# A minibinder on a Streptomyces glycosyltransferase

The surface covered by the binder is a largely helical patch of a Streptomyces glycosyltransferase, where hydrophobic side chains lie among charged ones. Our 63-residue minibinder met it mainly through its second helix.

Target sequence: MPGELGAAPRVLVTVGTDHHHFTRLMTWIERWQADGPALNWTVQHGFTPPPAAAPGIEATAMLPHGELQAALRQSAVVVCQGGPGSIMDARGAGRIPIVVPRRPELGEHVDDHQVRFSRRLDEAGLIRAASTEHDFRLLLTAALERPERFAARPEISELPETVRRFGALVDELMVRPARRPLLSLRRRGQAS

Starting binder: MTRKERKEKILAKLGKGIAKVQAKIDKVEAKGDSPRNVAKTSALYNIKAHLQFAALVTRHFVK

Structure prediction before any mutation:
């Protein structure tokens, strides 16, 4: 139908920069575009081969920060892999992302950390995790129909104030650098 | 020190780290958009996002 894609919602998909292929997610995009309601997709596919070309699919390997921020503003829905960077890009733009965690048994990652963290984040309401294509389609439909249910709270805006007050108090009491706070993993982990 | 105070100290250190990374981003962006500078800021924004993620996890999952 003429003009159908012109008015269709935009979905941003990011897979990050991990060199493992995430073809499973590309296949889900292809299948949706073949038989679901028409969408405009912006797909950052990294080292993964892009989805098959189709009307409404715009794919690029990399999105520099400015282009990523523009894509976030233009998109009704954000889909991303379960990496911290992708999740925080979406949440920083005020969106609860639909997260498809990379799975090591499928060759998508070296370990199961994305699966484990995504489950915890989903339980806390900080993301919406999709473990299967069925879940992905249900969540995508829900996000398109009820976008207010995928708005992230402005918790980040409160962090700077708490940090500023606490940091000022610590600086007032301390005249020497602290050695190793509990948060520090190891003092020296810098290589590269 | 209480658990709450320890948690706030962790968040304060993460906030300082975020501010330092942002300052580095600002300096590189002031130099222009060369491919090298865009690569540097992309990496710095990724580091910033990881620090923000650590803060999110600390706020919600550390008692």
């Amino acid at each position: 139908m003429p003009g159908e894609l012109g008015a269709a919602p935009r979905v941003l998909v990011t897979v990050g920069t991990d060199h493992h292929h995430f073809t499973r997610l590309m296949t889900w995009i292809e299948r949706w575009q073949a038989d679901g309601p028409a969408l405009n997709w912006t797909v950052q596919h990294g080292f993964t081969p892009p989805p098959a070309a189709a009307p409404g699919i715009e794919a690029t390997a990399m999105l520099p920060h400015g282009e990523l921020q523009a894509a976030l503003r233009q998109s009704a829905v954000v889909v991303c892999q379960g990496g911290p960077g992708s999740i925080m890009d979406a949440r920083g733009a005020g969106r609860i992302p639909i997260v498809v965690p990379r799975r090591p048994e499928l060759g998508e990652h070296v370990d199961d950390h994305q699966v484990r963290f995504s489950r915890r984040l989903d339980e806390a309401g900080l993301i919406r995790a999709a473990s299967t294509e069925h879940d992905f389609r249900l969540l995508l439909t829900a996000a398109l129909e009820r976008p207010e249910r995928f708005a992230a709270r402005p918790e980040i805006s409160e962090l700077p104030e708490t940090v500023r007050r606490f940091g000022a108090l610590v600086d007032e009491l301390m005249v020497r650098p602290a050695r190793r706070p509990l948060l520090s993993l190891r003092r020296r982990g810098q290589a590269s | 020190m209480t658990r709450k105070e320890r948690k706030e100290k962790i968040l304060a250190k993460l906030g300082k780290g975020i501010a330092k990374v942002q300052a580095k981003i600002d300096k590189v962006e002031a130099k222009g958009d060369s491919p090298r500078n865009v690569a540097k800021t992309s990496a710095l924004y990724n580091i910033k996002a990881h620090l923000q993620f650590a803060a999110l996890v600390t706020r919600h999952f550390v008692k």

All structures here were predicted, and all changes in binding were computed rather than measured. Each round of substitutions was made on, and compared with, the best design so far, which we call the working design.

## 1. Positions 47 and 52

We began on helix 2, with valine in place of Ile47, which had no steady target contact, and leucine in place of Gln52, which grazed target Met88 and Ile156.

The modelled interface improved, and both substitutions were kept. The pose shifted: Leu52 packed against target Met88, Glu155 and Ile156, binder Leu56 gained target Arg91 and Glu155, and binder Lys16 reached target Phe166. Leucine probably suited its greasy surroundings better than an amide, though it was not tested alone.

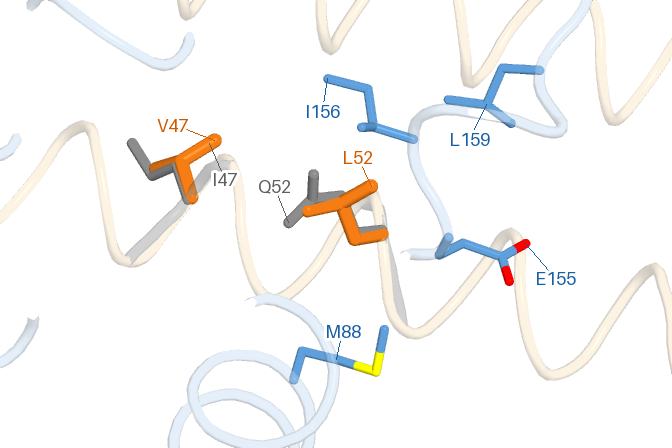
Leucine at 52 and valine at 47 with target Met88, Glu155, Ile156 and Leu159; old side chains are gray, new ones orange and target residues blue. These views use one predicted model apiece and draw its polar contacts as dashes; some don't hold up in repeat predictions, and the text doesn't count them.

## 2. Positions 16, 17 and 46

Next came arginine in place of Lys16, tyrosine in place of Gly17 and aspartate in place of Asn46. The lysine lay against target Arg164, Arg165 and Phe166, while the glycine brushed target Val170 and the asparagine target Gly85.

The set was predicted to be neutral and was not kept. In a shifted pose, Arg16 and Tyr17 made no steady contact, and Asp46 grazed target Arg186. The old contacts may have mattered little.

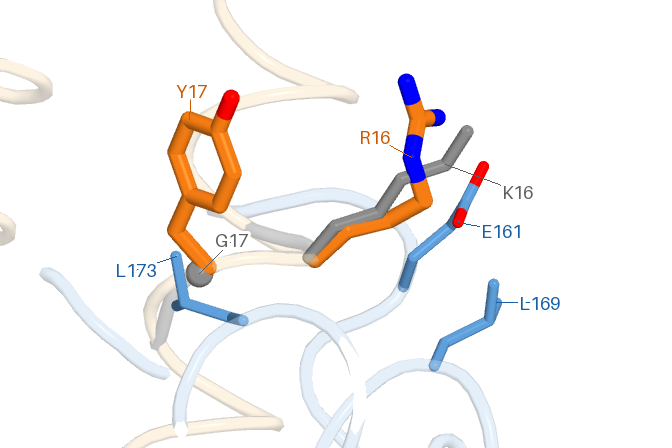
Arginine at 16 and tyrosine at 17, with target Glu161, Leu169 and Leu173.

## 3. Position 60

This design had isoleucine in place of His60, which rested on target Leu126.

The calculation strongly disfavored it and found no reliable pose. Hydrophobicity alone was apparently insufficient beside that leucine; histidine's flat ring or polarity may have mattered.

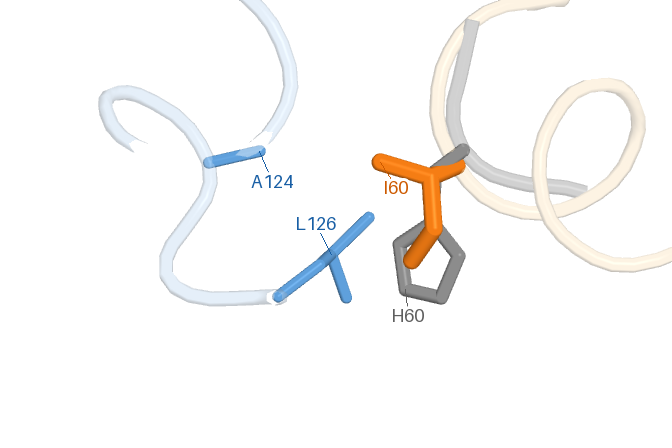
Isoleucine at 60, with target Ala124 and Leu126.

## 4. Positions 45, 53 and 57

Here we had asparagine in place of Tyr45, histidine in place of Phe53 and methionine in place of Val57. The tyrosine packed against target His65 and the phenylalanine against target Pro84, Met88 and Leu121; the valine had no steady partner.

The modelled interface deteriorated sharply, leaving no dependable placement. Exchanging two large rings for smaller, more polar groups plausibly cost packing, but the effects could not be separated.

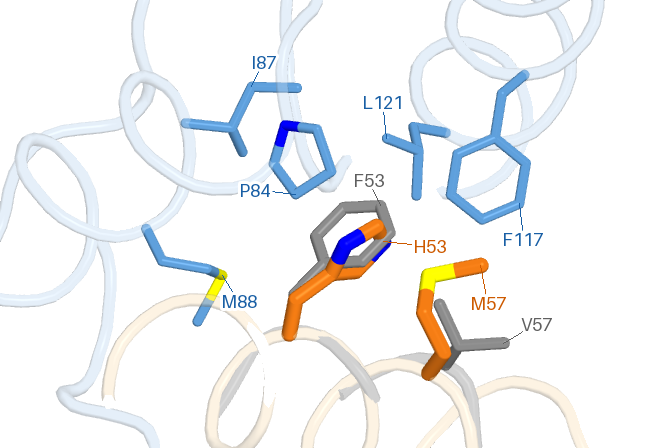
Histidine at 53 and methionine at 57, with target Pro84, Ile87, Met88, Phe117 and Leu121.

## 5. Positions 15, 49 and 57

This design carried alanine in place of Gly15, lysine in place of Ala49 and leucine in place of Val57. Gly15 grazed target Leu159 and Val163, Ala49 grazed target Gly85, Met88 and Asp89, and Val57 lacked a steady contact.

The combination was expected to enhance affinity and became the working design. As the pose shifted, Lys49 packed against target Gly85 and formed a salt bridge with Asp89. Ala15 kept the same light contacts, and Leu57 just reached target Leu121. The charge pair offered a likely explanation, though all three substitutions could have contributed.

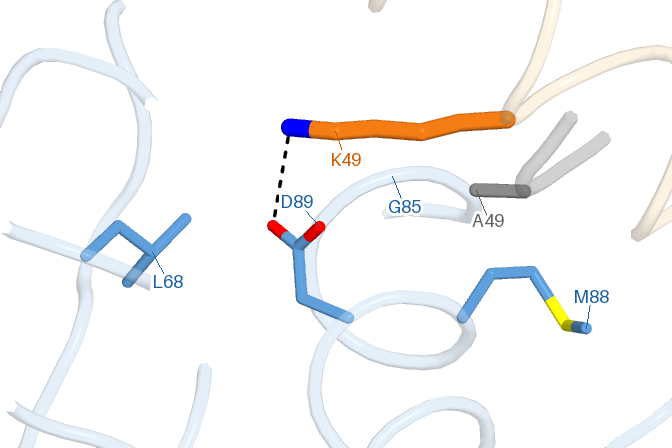
Lysine at 49, with target Leu68, Gly85, Met88 and Asp89.

## 6. Position 52

We then had proline in place of Leu52, which now packed against target Ile156.

This was predicted to be severely deleterious, and no credible pose emerged. Proline lacks the backbone hydrogen that a helix needs, so it probably distorted helix 2 besides removing leucine's packing.

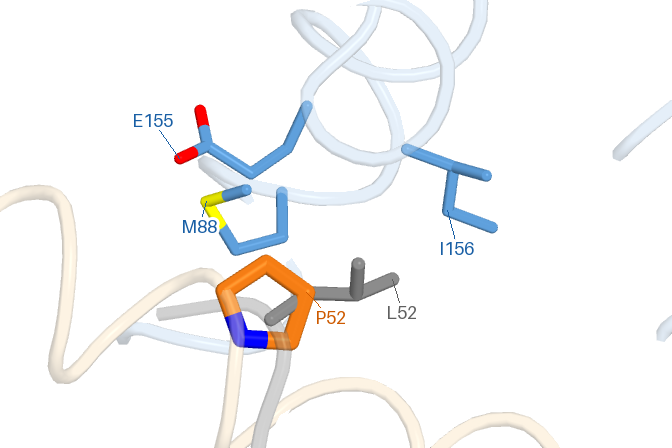
Proline at 52, with target Met88, Glu155 and Ile156.

## 7. Positions 49, 56 and 61

Next were arginine in place of Lys49, proline in place of Leu56 and methionine in place of Phe61. Lys49 met target Gly85 and Asp89; Leu56 met target Arg91, Leu126 and Glu155; and Phe61 covered target Arg120, Leu121, Ala124 and Leu126.

Together they were expected to hurt badly, and the binder could not be placed with confidence. Another proline within the helix was the obvious suspect, so this said little about arginine or methionine.

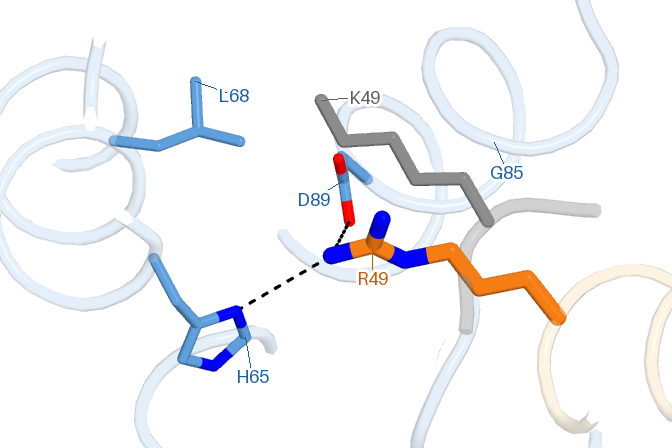
Arginine at 49, with target His65, Leu68, Gly85 and Asp89.

## 8. Positions 53 and 61

This design put leucine in place of Phe53, which sat on target Pro84, Met88 and Leu121, and serine in place of Phe61, which spanned target Arg120, Leu121, Ala124 and Leu126.

The calculation heavily disfavored the pair and gave no trustworthy pose. Both rings had shared target Leu121, and losing them together probably stripped away much of the hydrophobic contact.

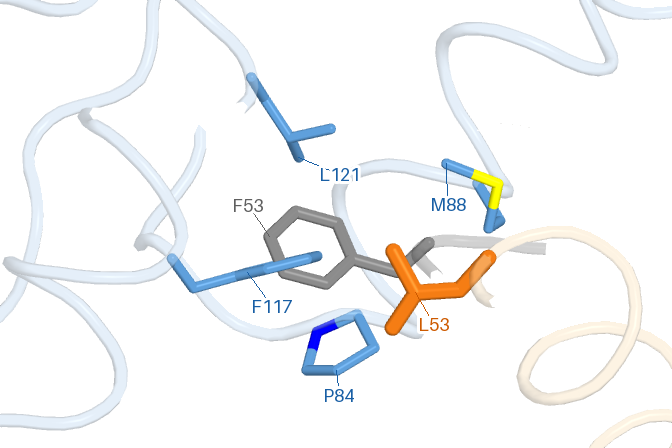
Leucine at 53, with target Pro84, Met88, Phe117 and Leu121.

## 9. Position 49

Here the only substitution was alanine in place of Lys49, the residue lying on target Gly85 and paired with Asp89.

It was expected to reduce affinity greatly. The pose moved, and alanine only skimmed target Gly85 and Met88, with no salt bridge. Since binder Ala15 and Leu57 remained, this isolated the lysine's contribution, most likely its charge and reach.

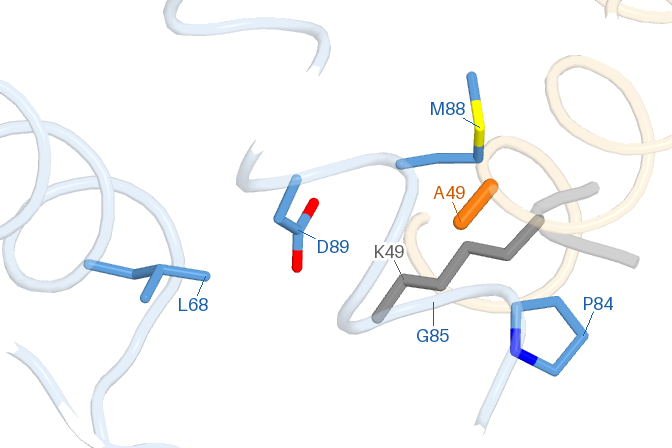
Alanine at 49, with target Leu68, Pro84, Gly85, Met88 and Asp89.

## 10. Position 53

We next had valine in place of Phe53, the ring against target Pro84, Met88 and Leu121.

On its own, this made the modelled interface deteriorate drastically, with no reliable pose. Valine is hydrophobic, but was probably too short to span those residues, and it also suits helices less well.

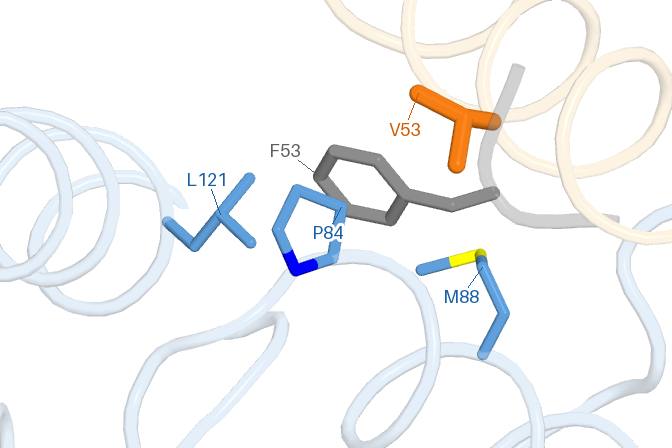
Valine at 53, with target Pro84, Met88 and Leu121.

## 11. Positions 53 and 56

This design combined tyrosine in place of Phe53 with valine in place of Leu56. The phenylalanine touched target Pro84, Met88 and Leu121, and the leucine target Arg91, Leu126 and Glu155.

The pair was predicted to be highly deleterious, and placement became uncertain. Tyrosine's hydroxyl may have fitted poorly among nonpolar neighbours, or valine may have fallen short of leucine's partners.

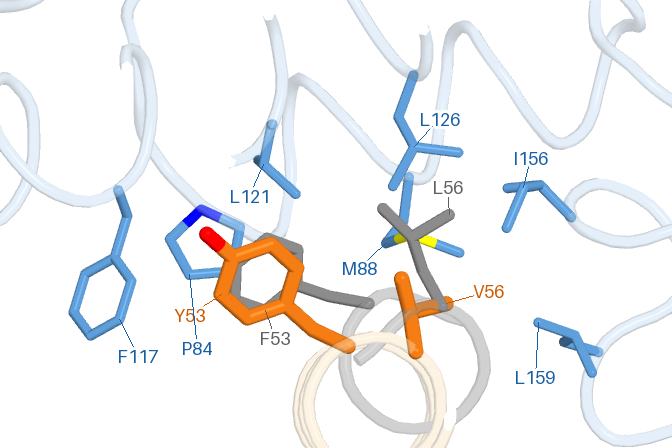
Tyrosine at 53 and valine at 56, with target Pro84, Met88, Leu121, Leu126 and Ile156.

## 12. Positions 53 and 56

The same two residues, with the same starting contacts, were changed again: lysine in place of Phe53 and valine in place of Leu56.

This too was strongly disfavored by the calculation, without a convincing pose. Burying a charge in a hydrophobic patch is usually costly, but the shared valine could have explained both this result and the previous one.

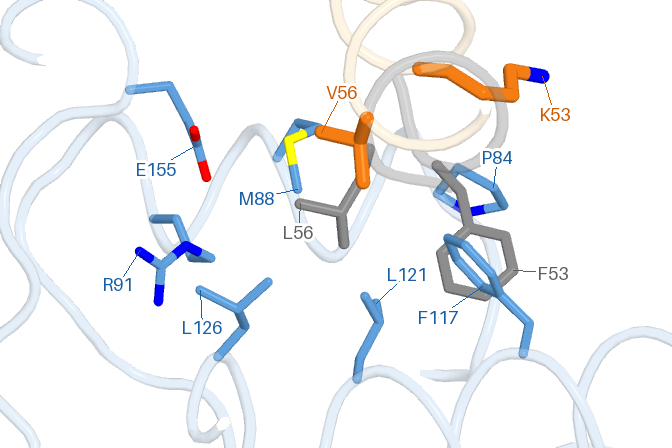
Lysine at 53 and valine at 56, with target Pro84, Met88, Arg91, Leu121 and Glu155.

## 13. Positions 15 and 59

Then came tyrosine in place of Ala15, which brushed target Leu159 and Val163, and aspartate in place of Arg59. That arginine formed salt bridges with target Glu155 and Glu158, and it packed against Glu158 and hydrogen-bonded to its backbone.

The design was expected to reduce affinity and was dropped. In a shifted pose, Tyr15 packed against target Ile156, Thr162 and Phe166, but Asp59 only grazed Glu155. Binder Lys16 lost target Phe166, and binder Leu56 lost Glu155. Putting an acid beside glutamates probably outweighed the new packing, although the bulky tyrosine may itself have displaced the binder.

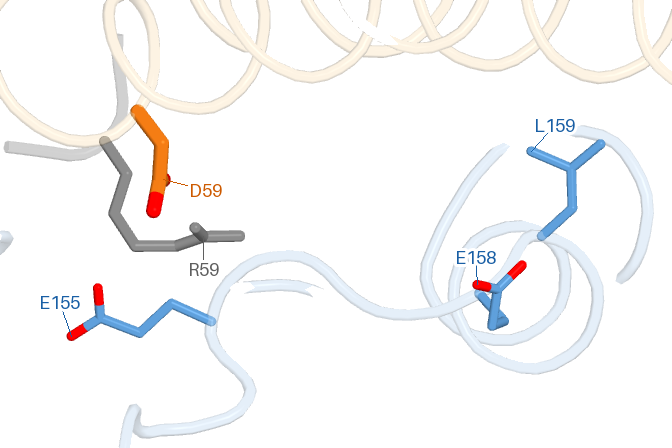
Aspartate at 59, with target Glu155, Glu158 and Leu159.

## 14. Positions 12 and 53

This design had glycine in place of Ala12, which lightly touched target Val163, and isoleucine in place of Phe53, which packed against target Pro84, Met88 and Leu121.

The modelled interface deteriorated severely, and no dependable pose was found. Isoleucine may have failed to fill the ring's space, as seemed true of valine, while glycine could have loosened helix 1.

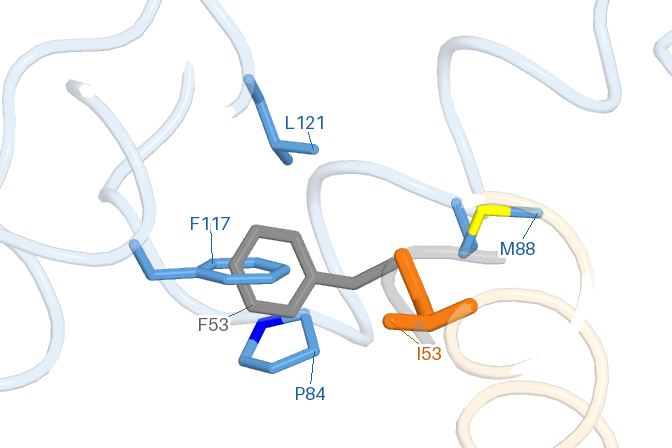
Isoleucine at 53, with target Pro84, Met88, Phe117 and Leu121.

## 15. Position 62

Near the binder's C-terminus came methionine in place of Val62, a loop residue with no steady target contact.

The substitution was predicted to be beneficial and joined the working design. The pose shifted, yet methionine made no steady contact either, so the contacts did not explain the gain.

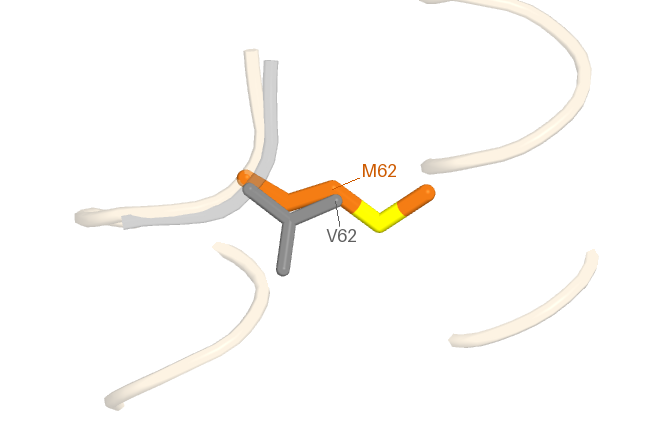
Methionine at 62, with no target residue close enough to be drawn.

## 16. Positions 18, 45 and 52

Here we had leucine in place of Ile18, phenylalanine in place of Tyr45 and isoleucine in place of Leu52. Ile18 grazed target Ile156 and Leu159, Tyr45 rested on target His65, and Leu52 packed against target Glu155 and Ile156.

Conservative as they looked, the substitutions were expected to hurt greatly, and left no reliable pose. Altered branching or the missing hydroxyl might have been responsible, but none was tested alone.

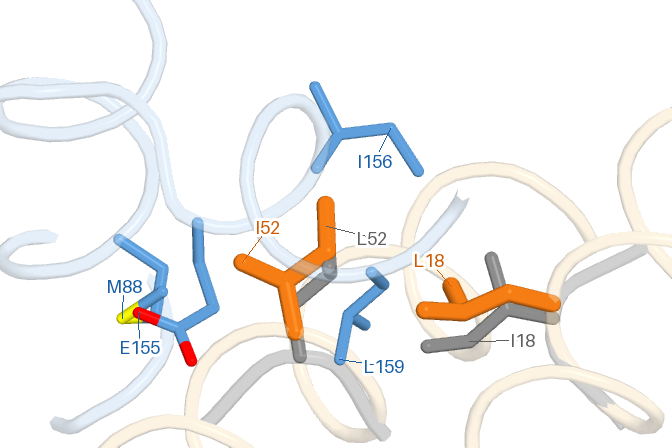
Isoleucine at 52 and leucine at 18, with target Met88, Glu155, Ile156 and Leu159.

## What this target wants from a binder

The best design was the fifteenth, carrying Ala15, Val47, Lys49, Leu52, Leu57 and Met62. The calculation favored it far above the start and placed its interface with confidence.

Final binder: MTRKERKEKILAKLAKGIAKVQAKIDKVEAKGDSPRNVAKTSALYNVKKHLLFAALLTRHFMK

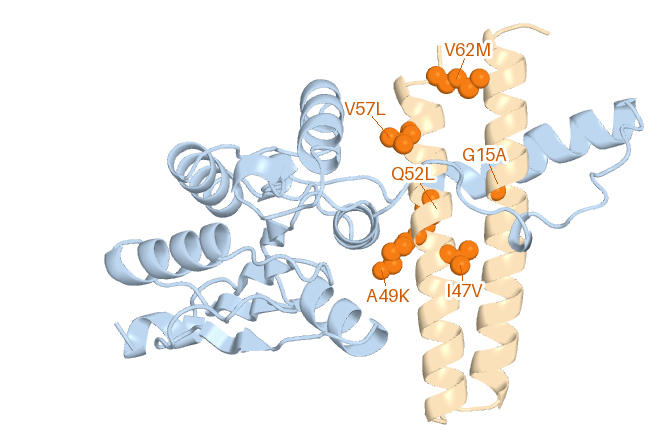
The final complex, with the target pale blue, the binder pale orange and side chains that differ from the start as orange spheres.

The predictions favored an unbroken second helix with hydrophobic packing flanked by positive charges. At its centre, they favored Phe53 against target Pro84, Met88 and Leu121. Every design that replaced it fared far worse, though only valine was tried alone. Single substitutions also supported Lys49, paired with target Asp89, and His60 on target Leu126.

With less direct evidence, they favored Leu52 against target Glu155 and Ile156, Leu56 against target Arg91, Leu126 and Glu155, and Arg59 beside target Glu155 and Glu158. Aromatic rings bracketed this face, with Tyr45 on target His65 and Phe61 over target Arg120, Leu121, Ala124 and Leu126. Binder Ala55, never varied, packed against target Glu155 and Leu159.

The predictions argued against proline within helix 2, shrinking the aromatic side chains, removing the lysine at 49 and, more tentatively, an acid at 59 or β-branched residues at 52 and 56.